The target is a bacterial HPr domain-containing protein: MIERTATIQNSHGIHCRPSAVIIKASAAYPGEILVTAENGQCDLRSVMQLIALGLRQGSRVTIRVTGPDEEAFCGRLVELFETRFDFPPRAEGDRPADSLGAFA

The starting binder is a nanobody, numbered sequentially along its chain: EVQLVESGGGLVQPGGSLTLSCAASGSLSNILEDAWYRQAPGKKRELVAGIILNYIEEYMDSVKGRFTISRDNAKNSVYLQMNSLRAEDTAVYYCAAQERSGSDYSDYWGQGTLVTVSS

This is the structural model for those sequences.
């Protein structure tokens, strides 16, 4: 059994897309997974349960893994939870054209 | 210090193919994500394809089955194979990479390469 913490880094938190990625990455792992947040926990087997944790940028989670290669897999989960899935704007002028001054 | 340089853009007919390349000019050691974005005139920049942790591939719906993202770690390069090109694929294509060193995150962007799909 290995346990590590992760701090959410994605600006929009763990919304639908990051949740789907994390679930996909965990689907084939035969061992046990437990993600504990301030307001609940999930086992990474349901996208809806993960979204329900309401993880925002700066949220902390504890990730517990028990099974084959648990240290390496737990490390990959930490990296996934700490990925900035939504890349920031490249430059200050990189805004939608539909707002006044966005194109200026 | 690290720069991403795109190449392989150009003018191509509908139904044609192009391969975009993105080479890093420096050393990247712990890559969390590689991505290709595109932006057409008057539109928002959109994610086209990505590789997360070197193995989780994602594609926008309109390019699934036509585009393939790949990485060559020995050349420190990311590629976007674009097949069955359409006029709506016309855009400036940008590569992006995210590196992590300890608690520090670095996001890198290329300068862009123009792809024009026109008869």
């Amino acid at each position: 059994m290995i346990e590590r913490t992760a701090t959410i880094q994605n600006s929009h938190g763990i919304h639908c897309r990051p949740s789907a990625v994390i679930i996909k990455a965990s689907a084939a792992y035969p061992g046990e997974i437990l993600v504990t947040a301030e307001n609940g926990q999930c086992d990474l087997r349901s996208v809806m349960q993960l979204i329900a944790l309401g993880l925002r940028q700066g949220s902390r989670v504890t990730i517990r893994v028990t099974g084959p290669d648990e240290e390496a897999f737990c490390g990959r989960l930490v990296e996934l939870f700490e990925t900035r899935f939504d890349f920031p704007p490249r430059a200050e002028g990189d805004r939608p054209a539909d707002s006044l001054g966005a194109f200026a | 210090e690290v720069q991403l340089v795109e190449s392989g853009g150009g003018l191509v007919q509908p139904g044609g193919s192009l391969t975009l390349s993105c080479a890093a000019s420096g050393s990247l050691s712990n890559i969390l994500e590689d991505a290709w974005y595109r932006q057409a005139p008057g539109k928002k920049r959109e994610l086209v394809a990505g590789i997360i942790l070197n193995y989780i591939e994602e594609y926008m719906d309109s390019v699934k089955g036509r585009f393939t993202i790949s990485r060559d770690n020995a050349k420190n390069s990311v590629y976007l194979q674009m097949n069955s090109l359409r006029a709506e694929d016309t855009a400036v294509y940008y590569c992006a990479a995210q590196e992590r060193s300890g608690s520090d995150y670095s996001d890198y962007w290329g300068q862009g390469t123009l792809v024009t799909v026109s008869s």

All structures and effects on binding here are predictions from modelled interfaces, not measurements.

Is a design with asparagine 54 to glycine and glutamate 57 to threonine a stronger binder than the starting nanobody? Yes, it is predicted to be stronger, and it becomes the running best. In the binder's CDR2 loop, Glu57 only grazes target Lys24, whereas Thr57 hydrogen-bonds to it through the backbone, and neighbouring Ile56 now rests against that lysine too. Position 54 makes no lasting contact either way, though glycine may help the loop bend.

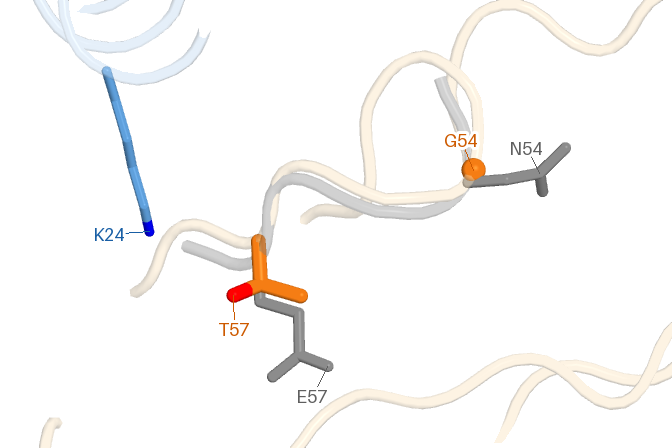
Glutamate 57 to threonine and asparagine 54 to glycine near target Lys24, with old side chains gray, new ones orange and target residues blue. In every panel, a dashed line is a polar contact in that particular model; the text follows the consensus of the predictions, so the two can differ.

Is it true that glutamate 33 to leucine with leucine 53 to valine would impair recognition of the target? True, predicted recognition is impaired, and the pair is dropped. In CDR1, Leu33 keeps contact with target Phe87 and adds Thr83, but cannot form the glutamate's salt bridge to Arg17. Val53 still meets target Glu79 and Leu80, although the binder shifts. Either mutation could be responsible.

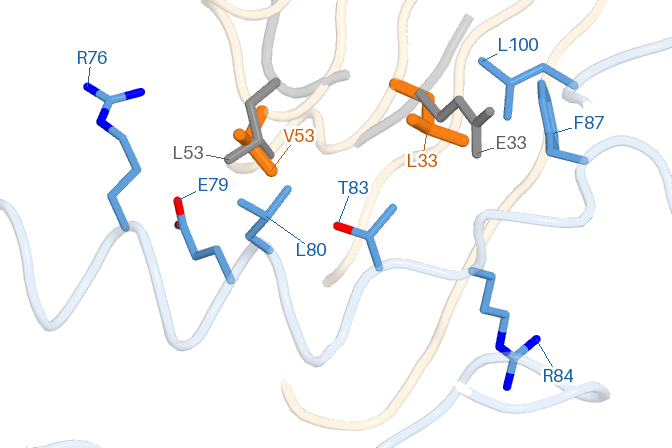
Glutamate 33 to leucine and leucine 53 to valine, with target Glu79, Leu80, Thr83 and Phe87.

Would the nanobody bind better or worse after isoleucine 56 to leucine, threonine 57 to leucine, glutamate 58 to methionine and tyrosine 105 to serine? Far worse, by prediction. No reliable complex emerges, so only the old contacts offer clues. Methionine cannot replace Glu58's salt bridge to target Arg17, and serine is probably too small to cover target Gln9 and Arg84 as Tyr105 does.

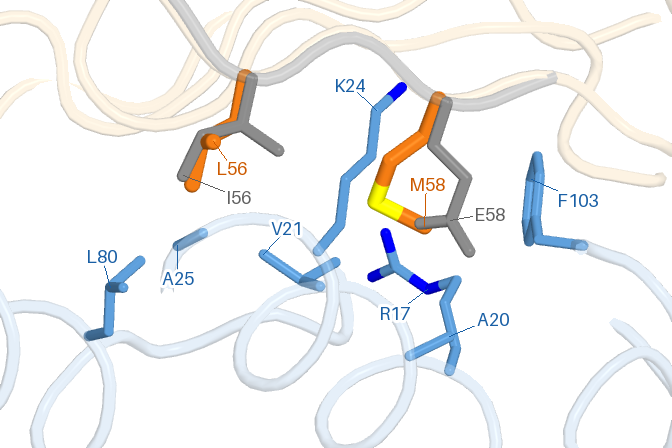
Isoleucine 56 to leucine and glutamate 58 to methionine, with target Arg17, Val21 and Lys24.

If a design with serine 29 to phenylalanine and isoleucine 52 to tyrosine were built, would it beat the running best? The prediction is yes, and both mutations are kept. In CDR2, Tyr52 preserves the isoleucine's nonpolar contacts with target Val21 and Phe85 and adds a hydrogen bond to Arg17. A ring tipped with a hydroxyl seems to suit this greasy patch with a charged rim. Position 29 stays off the interface, but its contribution is not tested separately.

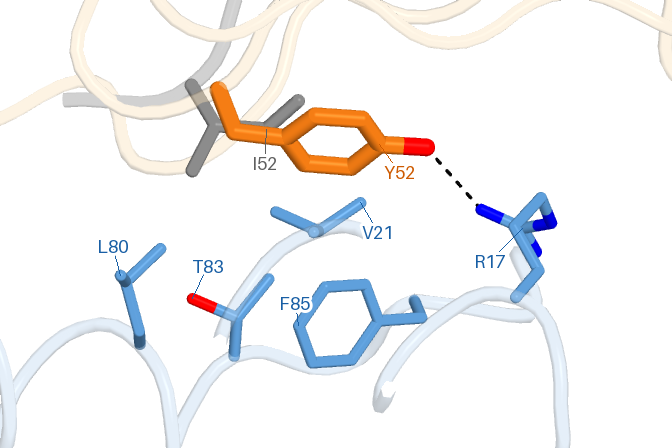
Isoleucine 52 to tyrosine, with target Arg17, Val21 and Phe85.

Do glutamate 33 to leucine, isoleucine 56 to valine, alanine 97 to serine and aspartate 104 to glutamate make a stronger binder than the running best? Yes, it is predicted to be stronger, and all four carry forward. Position 33 gives up its salt bridge to target Arg17 but stays on Phe87. The smaller Val56 holds target Lys24 and Ala25 while releasing Val21 and Leu80. The binder resettles, with Tyr52 reaching target Leu80 and Thr83 and Thr57 gaining another hydrogen bond to Lys24, which may outweigh the losses. Positions 97 and 104 have little or no contact.

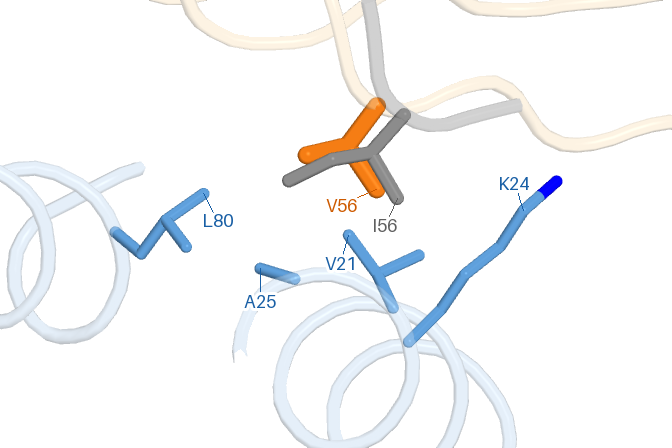
Isoleucine 56 to valine, with target Val21, Lys24, Ala25 and Leu80.

Is it true that leucine 33 to isoleucine with tyrosine 55 to phenylalanine would impair recognition? Not true; predicted recognition stays steady, and the running best stands. Ile33 keeps target Phe87 and adds Thr83, while Phe55 keeps target Arg76 and adds Ala25. Losses elsewhere, including binder Tyr37's hydrogen bond to the target backbone, may cancel these gains.

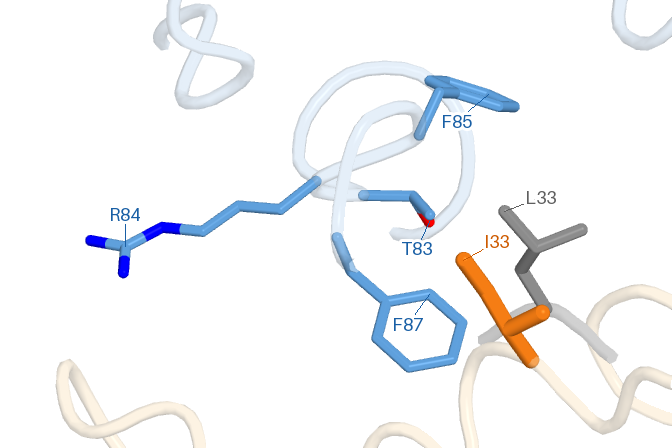
Leucine 33 to isoleucine, with target Thr83 and Phe87.

Would binding be better or worse after leucine 53 to valine, tyrosine 55 to arginine, alanine 96 to valine and glutamine 98 to tyrosine? Much worse in the model, which finds no dependable binding position. In the running best's CDR3, Ala96 and Gln98 both lie against target Phe87, and Gln98 hydrogen-bonds to the backbone of target Arg84. Larger residues may crowd this spot, while Arg55 would bring a like charge toward target Arg76.

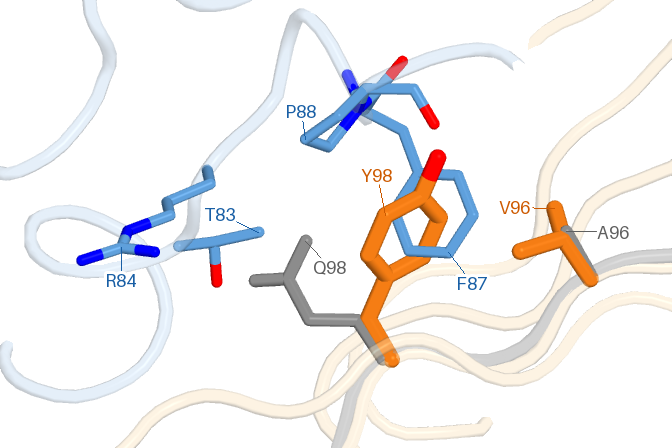
Glutamine 98 to tyrosine and alanine 96 to valine, overlaid on the earlier pose beside target Arg84 and Phe87.

Would a design built with leucine 53 to valine and serine 101 to valine beat the running best? Probably not; it is predicted to fall short. Leu53 spans Arg76, Glu79 and Leu80 on a target helix, but the shorter valine misses Arg76, and binder Tyr52 loses touch with Leu80. Position 101 has no stable contact before or after, so lost reach at 53 is the likelier cause.

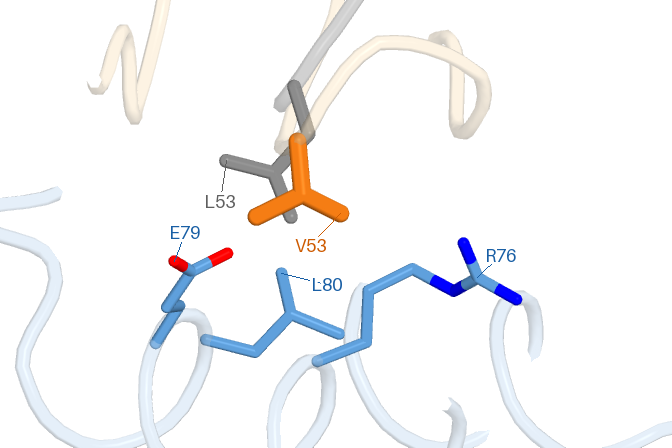
Leucine 53 to valine, with target Arg76, Glu79 and Leu80.

Is a design with alanine 96 to glutamate and glutamine 98 to tyrosine stronger than the running best? No, it is predicted to be far weaker and cannot be placed with confidence. Glutamate would put a charge where a small methyl group meets target Phe87, and tyrosine may forfeit the glutamine's hydrogen bond to the target backbone.

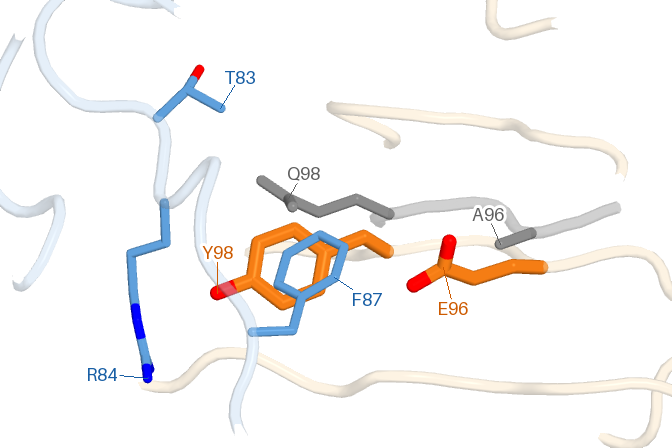
Glutamine 98 to tyrosine and alanine 96 to glutamate, with target Arg84 and Phe87.

Is it true that tyrosine 52 to tryptophan with tyrosine 105 to tryptophan would impair recognition? True, and the predicted loss is large. Trp52 still touches target Val21, Thr83 and Phe85, but loses Leu80 and the hydrogen bond to Arg17. Trp105 still covers target Gln9 and Arg84, but lacks the bond to the Glu82 backbone. The binder also shifts, suggesting that bulkier rings cannot substitute for well-placed hydroxyls.

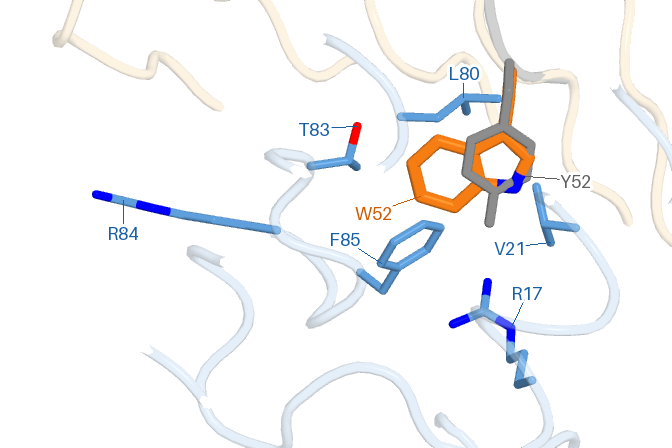
Tyrosine 52 to tryptophan, with target Arg17, Val21, Leu80 and Phe85.

Would the nanobody bind better or worse after tyrosine 55 to serine and serine 101 to valine? Neither; predicted binding is similar, and the running best is retained. The pose moves, and Ser55 hydrogen-bonds to target Arg76 where the ring used to lean on it, apparently an even trade. Val101 again stays clear of the target, which supports blaming Val53 for the earlier loss.

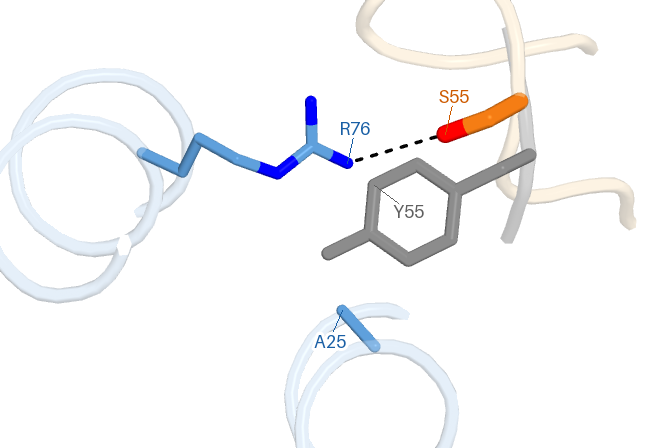
Tyrosine 55 to serine, with target Ala25 and Arg76.

If tyrosine 52 to glutamine and arginine 100 to isoleucine were introduced, would the design beat the running best? Probably not; it is predicted to fall far short, with no trustworthy complex. Glutamine lacks the ring that covers target Val21, Leu80 and Phe85, and isoleucine cannot make Arg100's salt bridge from CDR3 to target Glu82. Both losses may matter.

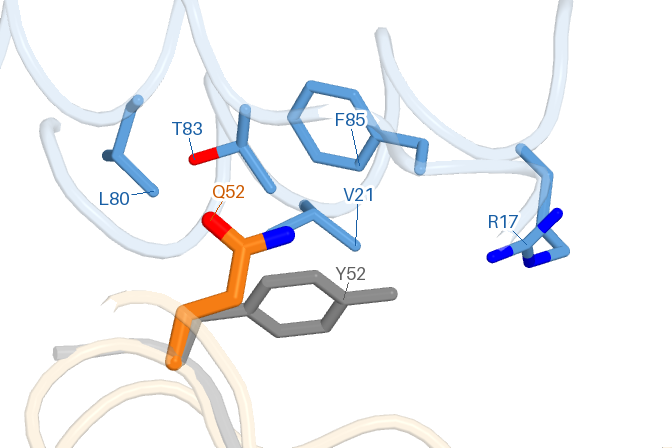
Tyrosine 52 to glutamine, overlaid on the earlier pose beside target Arg17, Val21 and Phe85.

Do leucine 32 to arginine, alanine 96 to asparagine, arginine 100 to tyrosine and tyrosine 108 to valine give a stronger binder? No, it is computed to be much weaker, and its placement is uncertain. The mutations remove a nonpolar contact with target Glu79 and Thr83, put a polar group where alanine meets Phe87, and take away Glu82's charged partner. Binder Tyr108 only brushes the target, so it seems the least likely culprit.

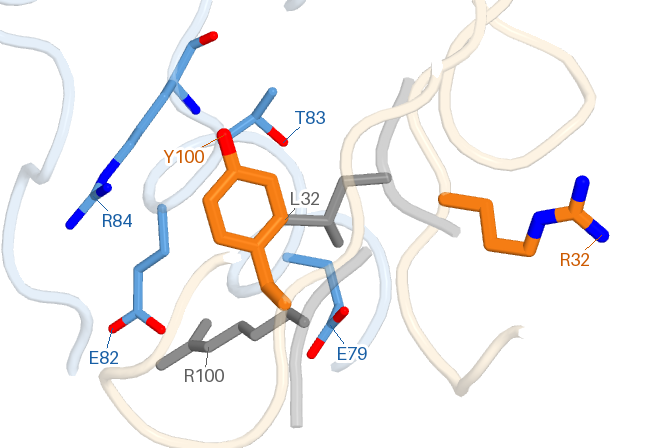
Arginine 100 to tyrosine and leucine 32 to arginine, overlaid on the earlier pose beside target Glu79, Glu82 and Thr83.

Is it true that leucine 33 to valine with tyrosine 105 to arginine would impair recognition? True, predicted recognition falls sharply. Val33 stays on target Phe87, and Arg105 even gains a salt bridge to target Glu82. However, the tyrosine's packing against target Gln9 and Arg84 disappears, and binder Leu32, Tyr52 and Arg100 each lose a contact. A new charge pair apparently does not repay that lost packing.

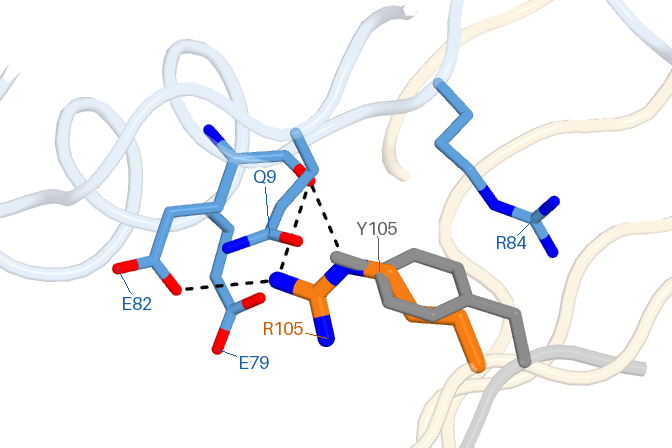
Tyrosine 105 to arginine, with target Gln9, Glu82 and Arg84.

Would binding be better or worse after tyrosine 52 to isoleucine, leucine 53 to valine, threonine 57 to proline and arginine 100 to lysine? Far worse, according to a prediction that settles on no clear pose. Isoleucine cannot hydrogen-bond to target Arg17, valine has less reach, and proline may disturb the bonds to target Lys24. Lysine keeps the positive charge, but its own effect is hidden among the others.

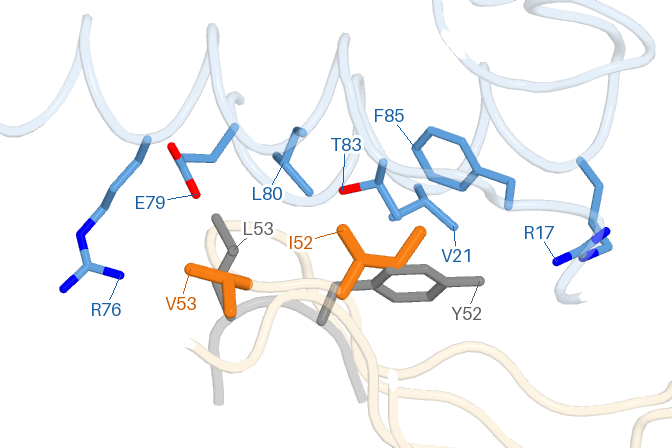
Tyrosine 52 to isoleucine and leucine 53 to valine, overlaid on the earlier pose beside target Arg17, Arg76 and Leu80.

Would a design built with tyrosine 55 to phenylalanine and valine 56 to glycine beat the running best? Probably not; it is expected to fall well short. Phe55 spreads from target Arg76 onto Ala25, Leu77 and Leu80, but Gly56 lets go of target Lys24 and Ala25. The binder moves, and its Tyr52 loses the bond to target Arg17. Since Phe55 is tolerated in an earlier design, the missing side chain at 56 is the likelier cause.

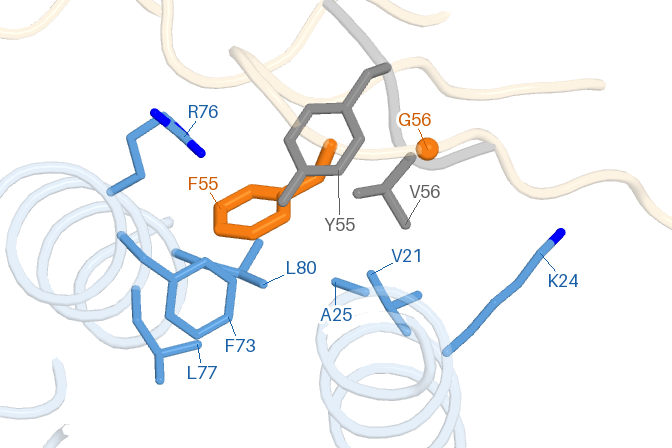
Tyrosine 55 to phenylalanine and valine 56 to glycine, with target Lys24, Ala25, Arg76 and Leu80.

Is a design with tyrosine 52 to threonine and arginine 100 to leucine stronger than the running best? No, it is predicted to be far weaker, without a convincing binding position. Threonine is probably too short to span target Arg17, Leu80 and Phe85, and leucine offers target Glu82 no charge. Again the two effects cannot be separated.

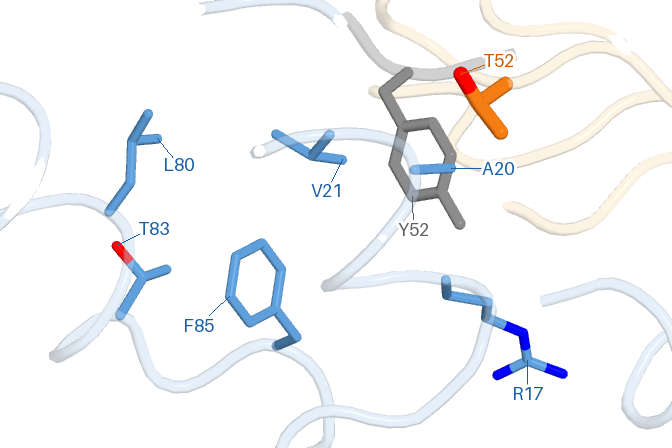
Tyrosine 52 to threonine, with target Arg17, Val21, Leu80 and Phe85.

Is it true that leucine 53 to aspartate with tyrosine 55 to methionine would impair recognition? True, severely so in the prediction, and the new contacts cannot be read reliably. Aspartate would set a negative charge beside target Glu79 and nonpolar Leu80. That seems more damaging than methionine near target Arg76, since binder position 55 accepts both phenylalanine and serine in other designs.

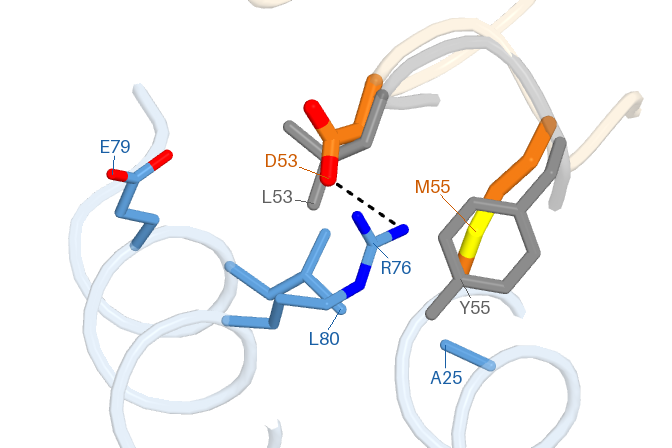
Leucine 53 to aspartate and tyrosine 55 to methionine, with target Arg76, Glu79 and Leu80.

Would the nanobody bind better or worse after leucine 53 to tyrosine and aspartate 107 to glutamate? Much worse, as modelled. Glu107 stays on target Phe87 and gains a salt bridge to Arg84. Tyr53 keeps target Arg76 and Glu79, but both it and binder Tyr52 lose contact with Leu80. Uncovering that target leucine may cost more than the salt bridge returns.

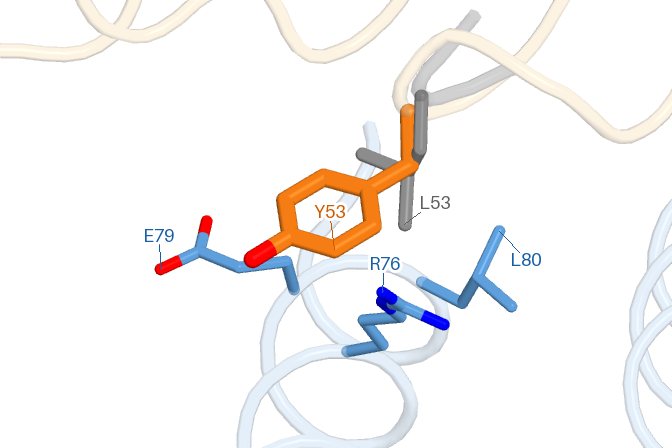
Leucine 53 to tyrosine, with target Arg76, Glu79 and Leu80.

The best design overall, predicted to bind far better than the start, is the fifth, carrying Phe29, Leu33, Tyr52, Gly54, Val56, Thr57, Ser97 and Glu104: EVQLVESGGGLVQPGGSLTLSCAASGSLFNILLDAWYRQAPGKKRELVAGIYLGYVTEYMDSVKGRFTISRDNAKNSVYLQMNSLRAEDTAVYYCASQERSGSEYSDYWGQGTLVTVSS

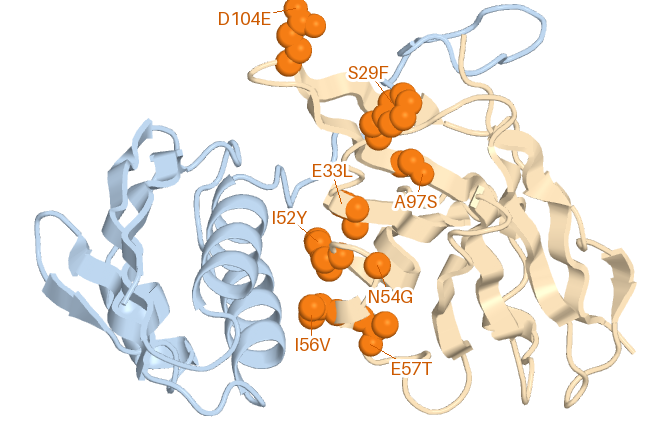
The final complex, with the target pale blue, the binder pale orange and side chains that differ from the start as orange spheres.

The predictions favor a binder whose CDR2 fits closely over the target's helices. That means tyrosine at 52 to cover target Val21, Leu80 and Phe85 while bonding to Arg17, leucine at 53 to span Arg76 to Leu80, and a compact nonpolar residue at 56 with threonine at 57 beside Lys24. Target Phe87, in a loop, is surrounded by binder Leu33, Tyr37, Ala96, Gln98, Asp107 and Trp109. Binder Glu58 and Arg100 supply opposite charges for target Arg17 and Glu82, and Tyr105 combines ring packing with a bond to the target backbone.

Binder positions 55 and 101 appear to have some freedom. Because the mutations come in groups, individual lessons remain inferences, but the predictions disfavor replacing Tyr52, Leu53, Arg100 or Tyr105, stripping position 56 to glycine, enlarging 96 and 98, and gaining a salt bridge at the expense of existing packing.